Our target is bS20, a protein of the small ribosomal subunit, here from Candidatus Uhrbacteria. The site is a largely helical surface in the latter half of its chain, where small and hydrophobic side chains lie among charged ones.

Here is the target's sequence: MPNLKNAKKALKQSVARASRNKIVEANIDSMRRQFRKLLEAGKHEDASKLVRDLGKTLDKAVTKNVLKLNTAARIKSRTAIRLAKSMVK

And here is the starting binder, a nanobody: QVQLQESGGGLVQAGGSLRLSCAASGSTERFDVMGWYRQAPGKLRELVAAIGSSRITEYADSVKGRFTISRDNAKNTVYLQMNSLKAEDTAVYYCNAVNFKRRPNSVYWGQGTQVTVSS

Folding the sequences together gives this model.
Amino acid sequence: MPNLKNAKKALKQSVARASRNKIVEANIDSMRRQFRKLLEAGKHEDASKLVRDLGKTLDKAVTKNVLKLNTAARIKSRTAIRLAKSMVK
Amino acid sequence: QVQLQESGGGLVQAGGSLRLSCAASGSTERFDVMGWYRQAPGKLRELVAAIGSSRITEYADSVKGRFTISRDNAKNTVYLQMNSLKAEDTAVYYCNAVNFKRRPNSVYWGQGTQVTVSS
């Protein structure tokens, strides 16, 4: 049963990748929640720093195949529009 | 220095259409957000439409279905197609462009262009 040993190794590697991906996704979700809180508090300079940090985190996630390019682009655009609106008023 | 130049405003009858343009000069950098705001006499300035670099859009509820924002990244230009104009659309329309890529944030405004809708 030589293919059984290879299948068990492939499964362990797949589970490890899924766990790392969930950590990256959870970090992105946490940054998005923090961004909303900063906007609600009127802390525009802190929010703009977080937008830049989130952008870097999203780019790395795309490079590591954790997120699709279009998903990252949508998050960046929606975040940017919210910040721009808050800075006007 | 970055400057925003609006054009396309004017006087139009209710039900008519106008197309606003806003070209950015003095920068080759693609803006994260471009948009249009408007201010009527005695009112606060309000968002009309915004568009991100990936072309995701947002509209004020009062203009949804009538106005369309678009951008040409090669020309650093944003457009607002305004259809089915109403008297309540009368305002000065301001172009806005924003970057968050580097400190400090870059926020630019045009001079404004008057849109007057006669009933």

We number sequentially along each chain, without an antibody numbering scheme. The structures and binding effects are all computed, and it would take experiments to confirm them. Each variant is built on the best design so far, the current lead, and compared with it.

We begin with A50F, S54R, E58Q and F100L together. In CDR2, A50 rests on the target's I81, S54 grazes A73 and S77, and E58 lies against I81 and forms a salt bridge with K85. In CDR3, F100 covers the target's V51, A80 and L83. The combination is predicted to diminish binding. The nanobody shifts, the salt bridge disappears, and L100 trades the target's L83 for K76. Lost charge pairing and added bulk could both contribute.

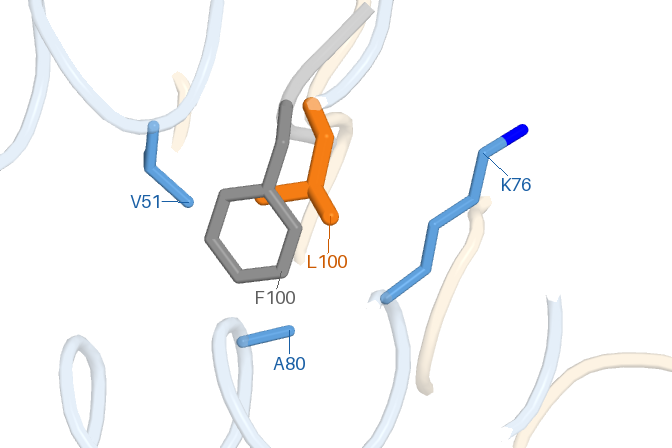
F100L beside the target's V51, K76 and A80, with the old binder laid onto the new pose; in close-ups the old side chain is gray, the new one orange and target residues blue. Only one of the repeated predictions is pictured each time, with dashes for its possible hydrogen bonds; the discussion ignores those that don't recur across predictions.

Next is G52Q alone, at a CDR2 glycine that only brushes the target's S77 and I81. We get a predicted loss. Glutamine hydrogen-bonds to the backbone of the target's A73, but the pose moves and the binder's V33 leaves I81 and A84. The long side chain probably fits only by displacing the nanobody.

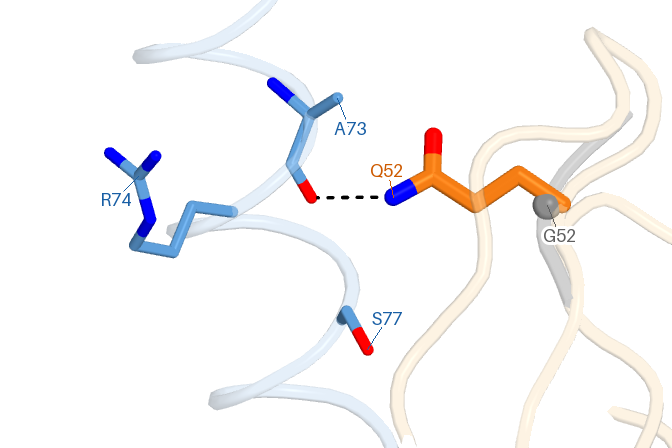
G52Q near the target's A73, R74 and S77, with the old binder laid onto the new pose.

E58D shortens the acid that meets the target's I81 and K85 by one carbon. This is predicted to boost binding, and the variant becomes the current lead. Aspartate keeps the same partners, so the contacts do not explain the gain; perhaps a shorter side chain gives up less freedom in forming the salt bridge.

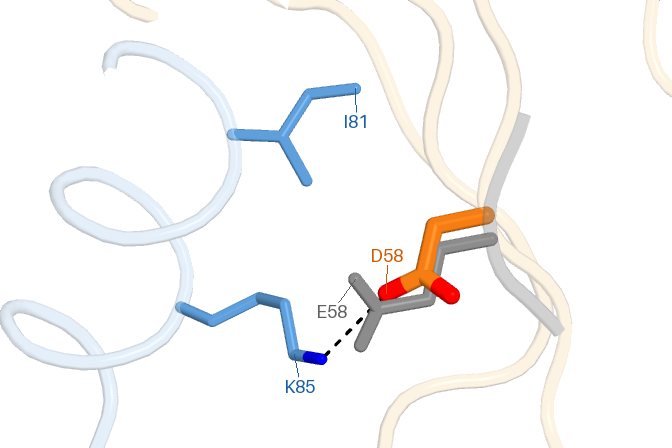
E58D with the target's I81 and K85.

Now we pair G52F with F100L. The glycine lies just off the target's I81, while F100 contacts S48, A80 and L83 and hydrogen-bonds through its backbone to R52. The predicted loss is large, and no reliable pose emerges. Crowding by a ring at binder position 52 is plausible, though leucine may share the blame.

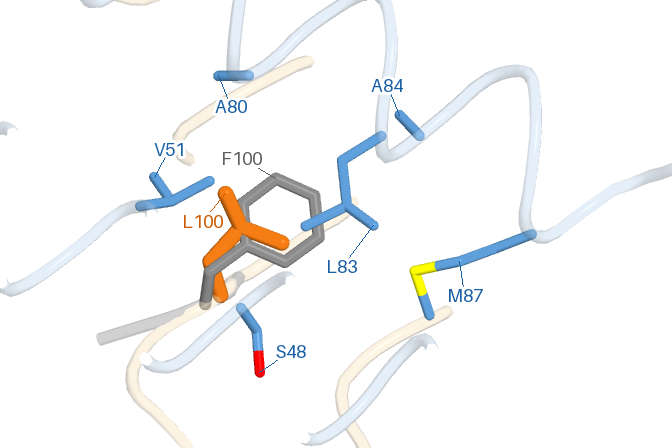
F100L, with the variant laid onto the earlier pose, among the target's S48, V51, A80, L83, A84 and M87.

V33I and V98Y enlarge two valines. V33, in CDR1, sits on the target's A80, I81 and A84, and V98, in CDR3, on A84 and M87. Together they are predicted to diminish binding sharply. I33 keeps its partners and Y98 hydrogen-bonds to the backbone of A84, but farther along CDR3 the binder loses links to the target's H44, E45 and S48. Extra bulk over A84 may disturb the loop.

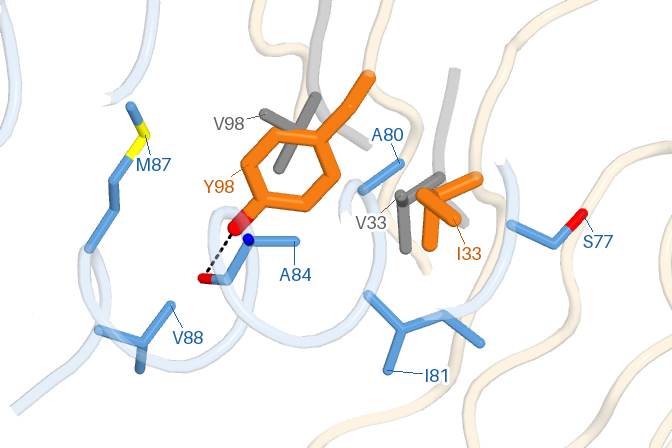
V33I and V98Y facing the target's A80, I81, A84 and M87.

G52S comes with V107Q, changing the glycine near the target's I81 and a CDR3 valine lying on M87. The result is a large predicted gain, and both mutations enter the current lead. S52 hydrogen-bonds to the target's S77 and nestles against S77 and I81, while Q107 retains M87. Serine seems small enough to fill the gap while adding a polar bond, although neither mutation is tested alone.

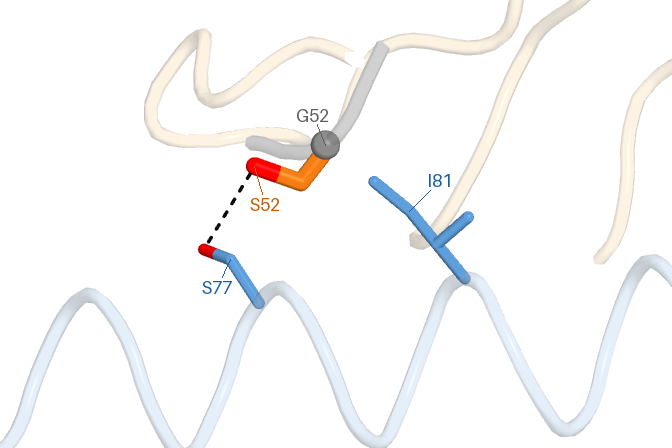
G52S with the target's S77 and I81.

Then come S52N, D58S, F100Y and N105V. These replace the serine bonded to the target's S77, the acid paired with K85, the ring on S48, V51, A80 and L83, and a CDR3 asparagine bonded to H44, E45 and S48. Predicted binding diminishes greatly, with no dependable pose. Several polar anchors are altered at once, so we cannot single out a cause.

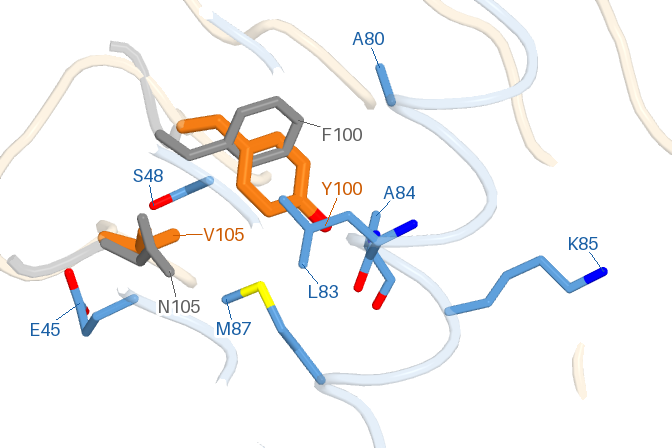
F100Y and N105V, with the variant laid onto the earlier pose, near the target's E45, S48, A80, L83 and M87.

V98I and R103G alter the valine over the target's A84 and M87 and a CDR3 arginine resting on E45. Here we see a large predicted loss. I98 touches only A84, G103 hardly reaches the target, and the binder's N105 loses hydrogen bonds to H44 and E45. Glycine may loosen the loop, or isoleucine may wedge it away.

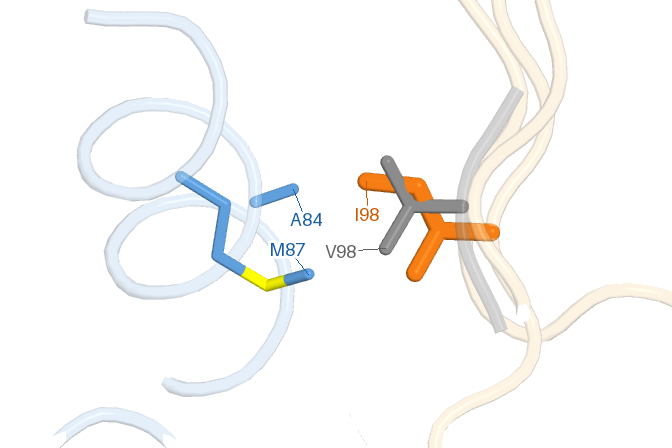
V98I beside the target's A84 and M87.

The next variant combines S52K, I56Y, V98I and P104R. S52 and CDR2's I56 both meet the target's S77, V98 covers A84 and M87, and P104 skims E45. A predicted loss follows. Y56 spreads over the target's A73, R74 and S77, and K52 reaches A80, yet the binder's hydrogen bonds to S77 from positions 52 and 54 vanish. The wider contact may not repay those bonds.

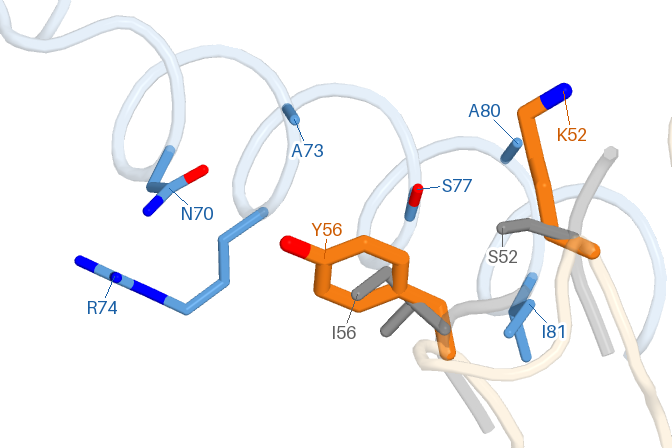
S52K and I56Y along the target's N70, A73, R74, S77, A80 and I81.

With S54N and P104L, we change a serine bonded to the target's S77 and the proline at the edge of E45. The pair is predicted to diminish binding. Neither new side chain makes much contact, the serine's bond goes, and the binder's N105 loses bonds to H44 and E45. Replacing proline with leucine may reshape CDR3.

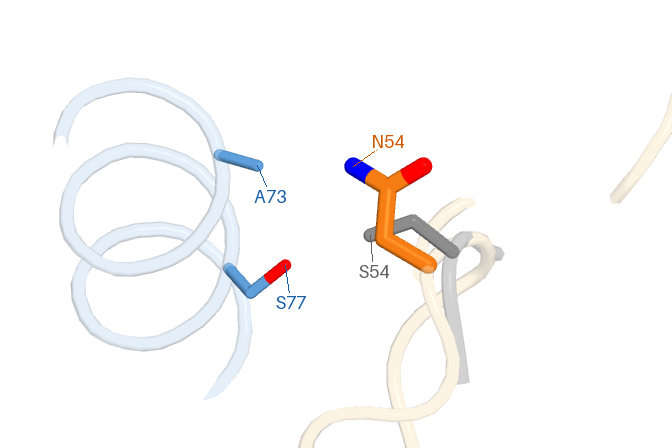
S54N near the target's A73 and S77.

F100I, on its own, replaces the ring that covers the target's S48, V51, A80 and L83. Predicted binding is essentially unchanged, and we keep the current lead. Isoleucine holds A80 and L83, while the binder's R103 and N105 pick up contacts with R52. An aromatic ring is apparently dispensable here.

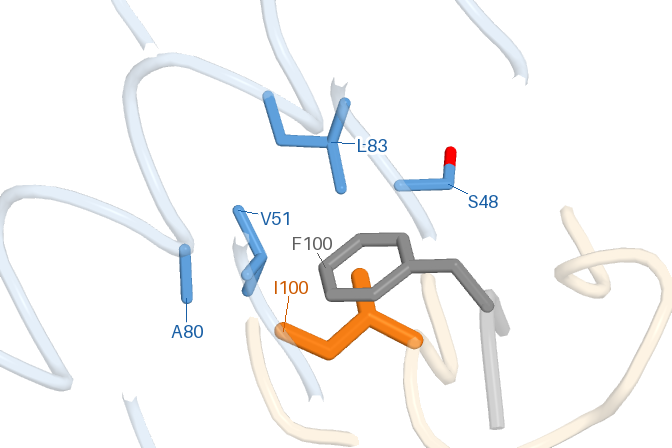
F100I with the target's S48, V51, A80 and L83.

D58T and F100W remove the acid paired with the target's K85 and enlarge that same ring. This time the predicted loss is large. The salt bridge goes, W100 leaves the target's S48 and L83 for K76, and the whole nanobody shifts, taking V33 off I81 and A84. Tryptophan may be too big, particularly without the acid to steady the pose.

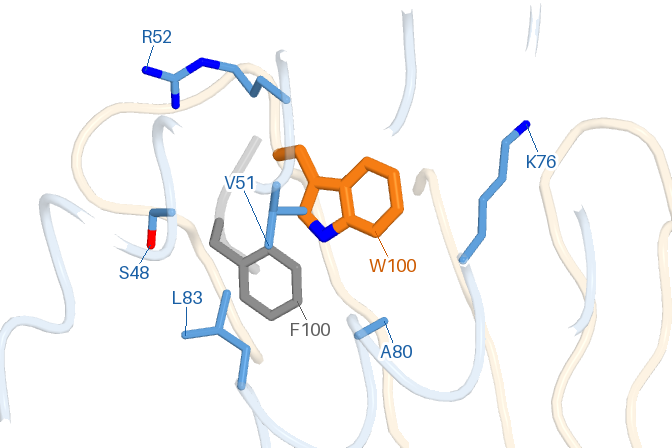
F100W among the target's S48, V51, R52, K76, A80 and L83.

Consider I56Y, F100I, P104G and N105P. I56 touches the target's S77, F100 covers the patch around V51 and L83, P104 skims E45, and N105 bonds to H44, E45 and S48. The set is predicted to boost binding, and all four join the current lead. Y56 lies along the target's A73, R74 and S77 and hydrogen-bonds to the backbone of N70. I100 preserves the ring's contacts, and P105 settles against H44, E45, S48 and M87. Glycine followed by proline may let CDR3 turn more snugly, but we cannot divide up the credit.

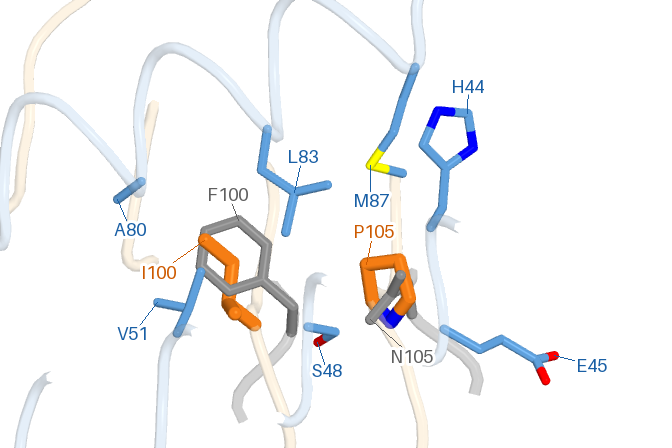
F100I and N105P against the target's H44, E45, S48, V51, A80, L83 and M87.

We turn to D32E, V33L, I100G and P105M. CDR1's D32 forms a salt bridge with the target's R52, V33 sits on A80, I81 and A84, I100 spans the patch around V51 and L83, and P105 lies by H44 and M87. These mutations are predicted to diminish binding severely, and no pose can be trusted. Stripping away the hydrophobic side chain at binder position 100 is one likely contributor.

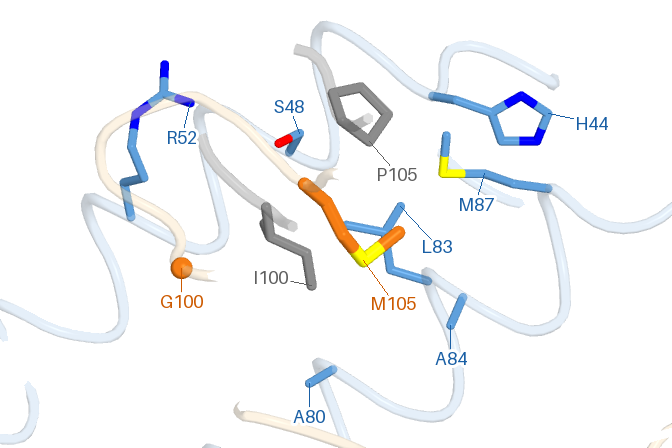
P105M and I100G with the target's H44, S48, R52, A80, L83, A84 and M87.

R102D reverses a CDR3 charge. The arginine leans on the target's K49 and R52 and pairs with D53, while sitting close to the positive charges of K49 and K56. There is no appreciable predicted change, so the arginine stays. Aspartate pairs with the target's R52 but now neighbours the negative D53. On this mixed surface, either charge seems to bring both attraction and repulsion.

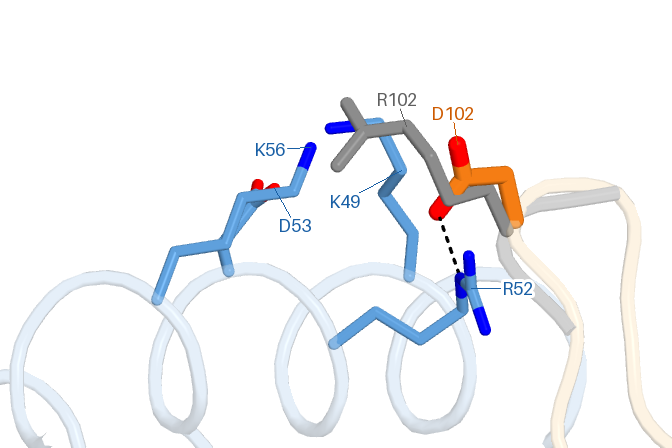
R102D among the target's K49, R52, D53 and K56.

D58Q and Q107F replace the partner of the target's K85 and the glutamine on M87. They give a predicted loss. F107 extends across the target's A84, M87 and V88, and Q58 touches I81, but the salt bridge is gone. The added hydrophobic contact may not make up for it.

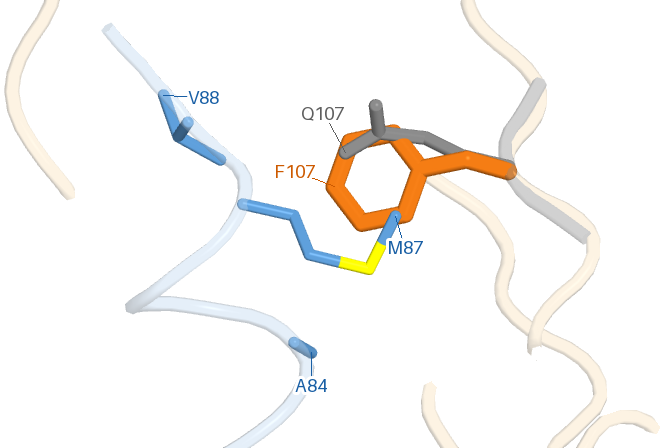
Q107F over the target's A84, M87 and V88.

Now take V33M, Y56V, V98I and P105V. Both original valines touch the target's A84, Y56 stretches from N70 to S77, and P105 meets H44, E45, S48 and M87. The outcome is a large predicted loss, without a credible pose. The variant probably crowds the centre of the interface while weakening its edges.

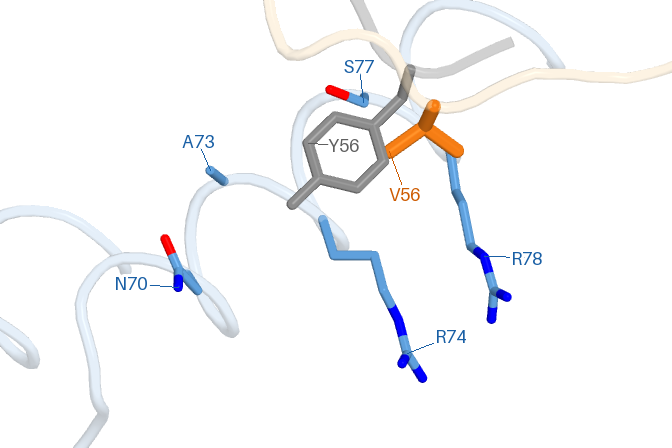
Y56V beside the target's N70, A73, R74, S77 and R78.

K101A and P105R change a CDR3 lysine whose backbone bonds to the target's S48, along with the neighbouring proline on H44 and M87. This variant is predicted to diminish binding. R105 finds no stable contact, A101 only grazes the target's R52, and the binder's R102 leaves K49 and R52. The loop seems to peel away, perhaps because it needs proline's compact shape.

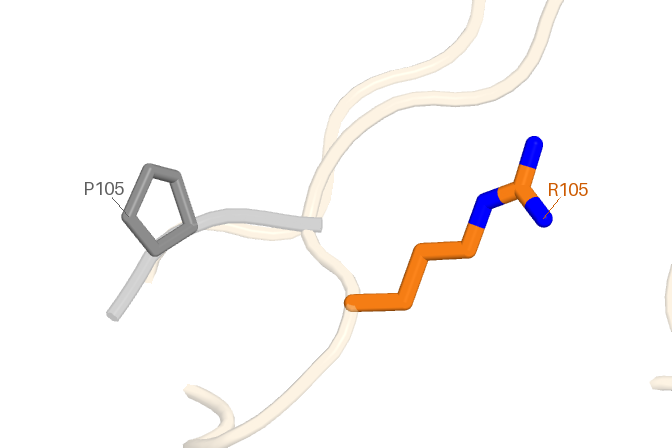
P105R, with the old binder laid onto the new pose and no target residue near enough to draw.

The best design overall therefore carries G52S, I56Y, E58D, F100I, P104G, N105P and V107Q. It has a confidently modelled interface and shows a large predicted gain over the start.

Its sequence is: QVQLQESGGGLVQAGGSLRLSCAASGSTERFDVMGWYRQAPGKLRELVAAISSSRYTDYADSVKGRFTISRDNAKNTVYLQMNSLKAEDTAVYYCNAVNIKRRGPSQYWGQGTQVTVSS

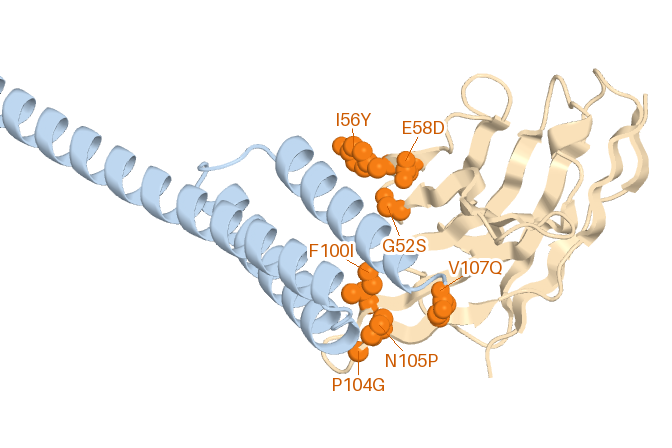
The whole final complex, with the target pale blue, the binder pale orange and side chains that differ from the start as orange spheres.

So what does this target want? Over its A80, I81 and A84, the predictions favor compact valines at binder positions 33 and 98; every enlargement comes with a loss, though always alongside other mutations. They favor isoleucine or phenylalanine at position 100 for the patch around the target's V51 and L83, with framework Y37 and W109 resting on V88.

Around that core, the favored binder has a small hydrogen-bonding serine at 52 facing the target's S77, tyrosine at 56 reaching N70, and aspartates at 58 and 32 pairing with K85 and R52. In CDR3, it places glycine and proline at 104 and 105 beside the target's H44, E45 and S48, and glutamine at 107 on M87, while position 102 accepts either charge.

The predictions argue against bulk at binder position 52, against giving up the acid at 58, and against long side chains at 105. Above all, they disfavor new contacts that come at the price of pushing the nanobody off the helical face it already fits.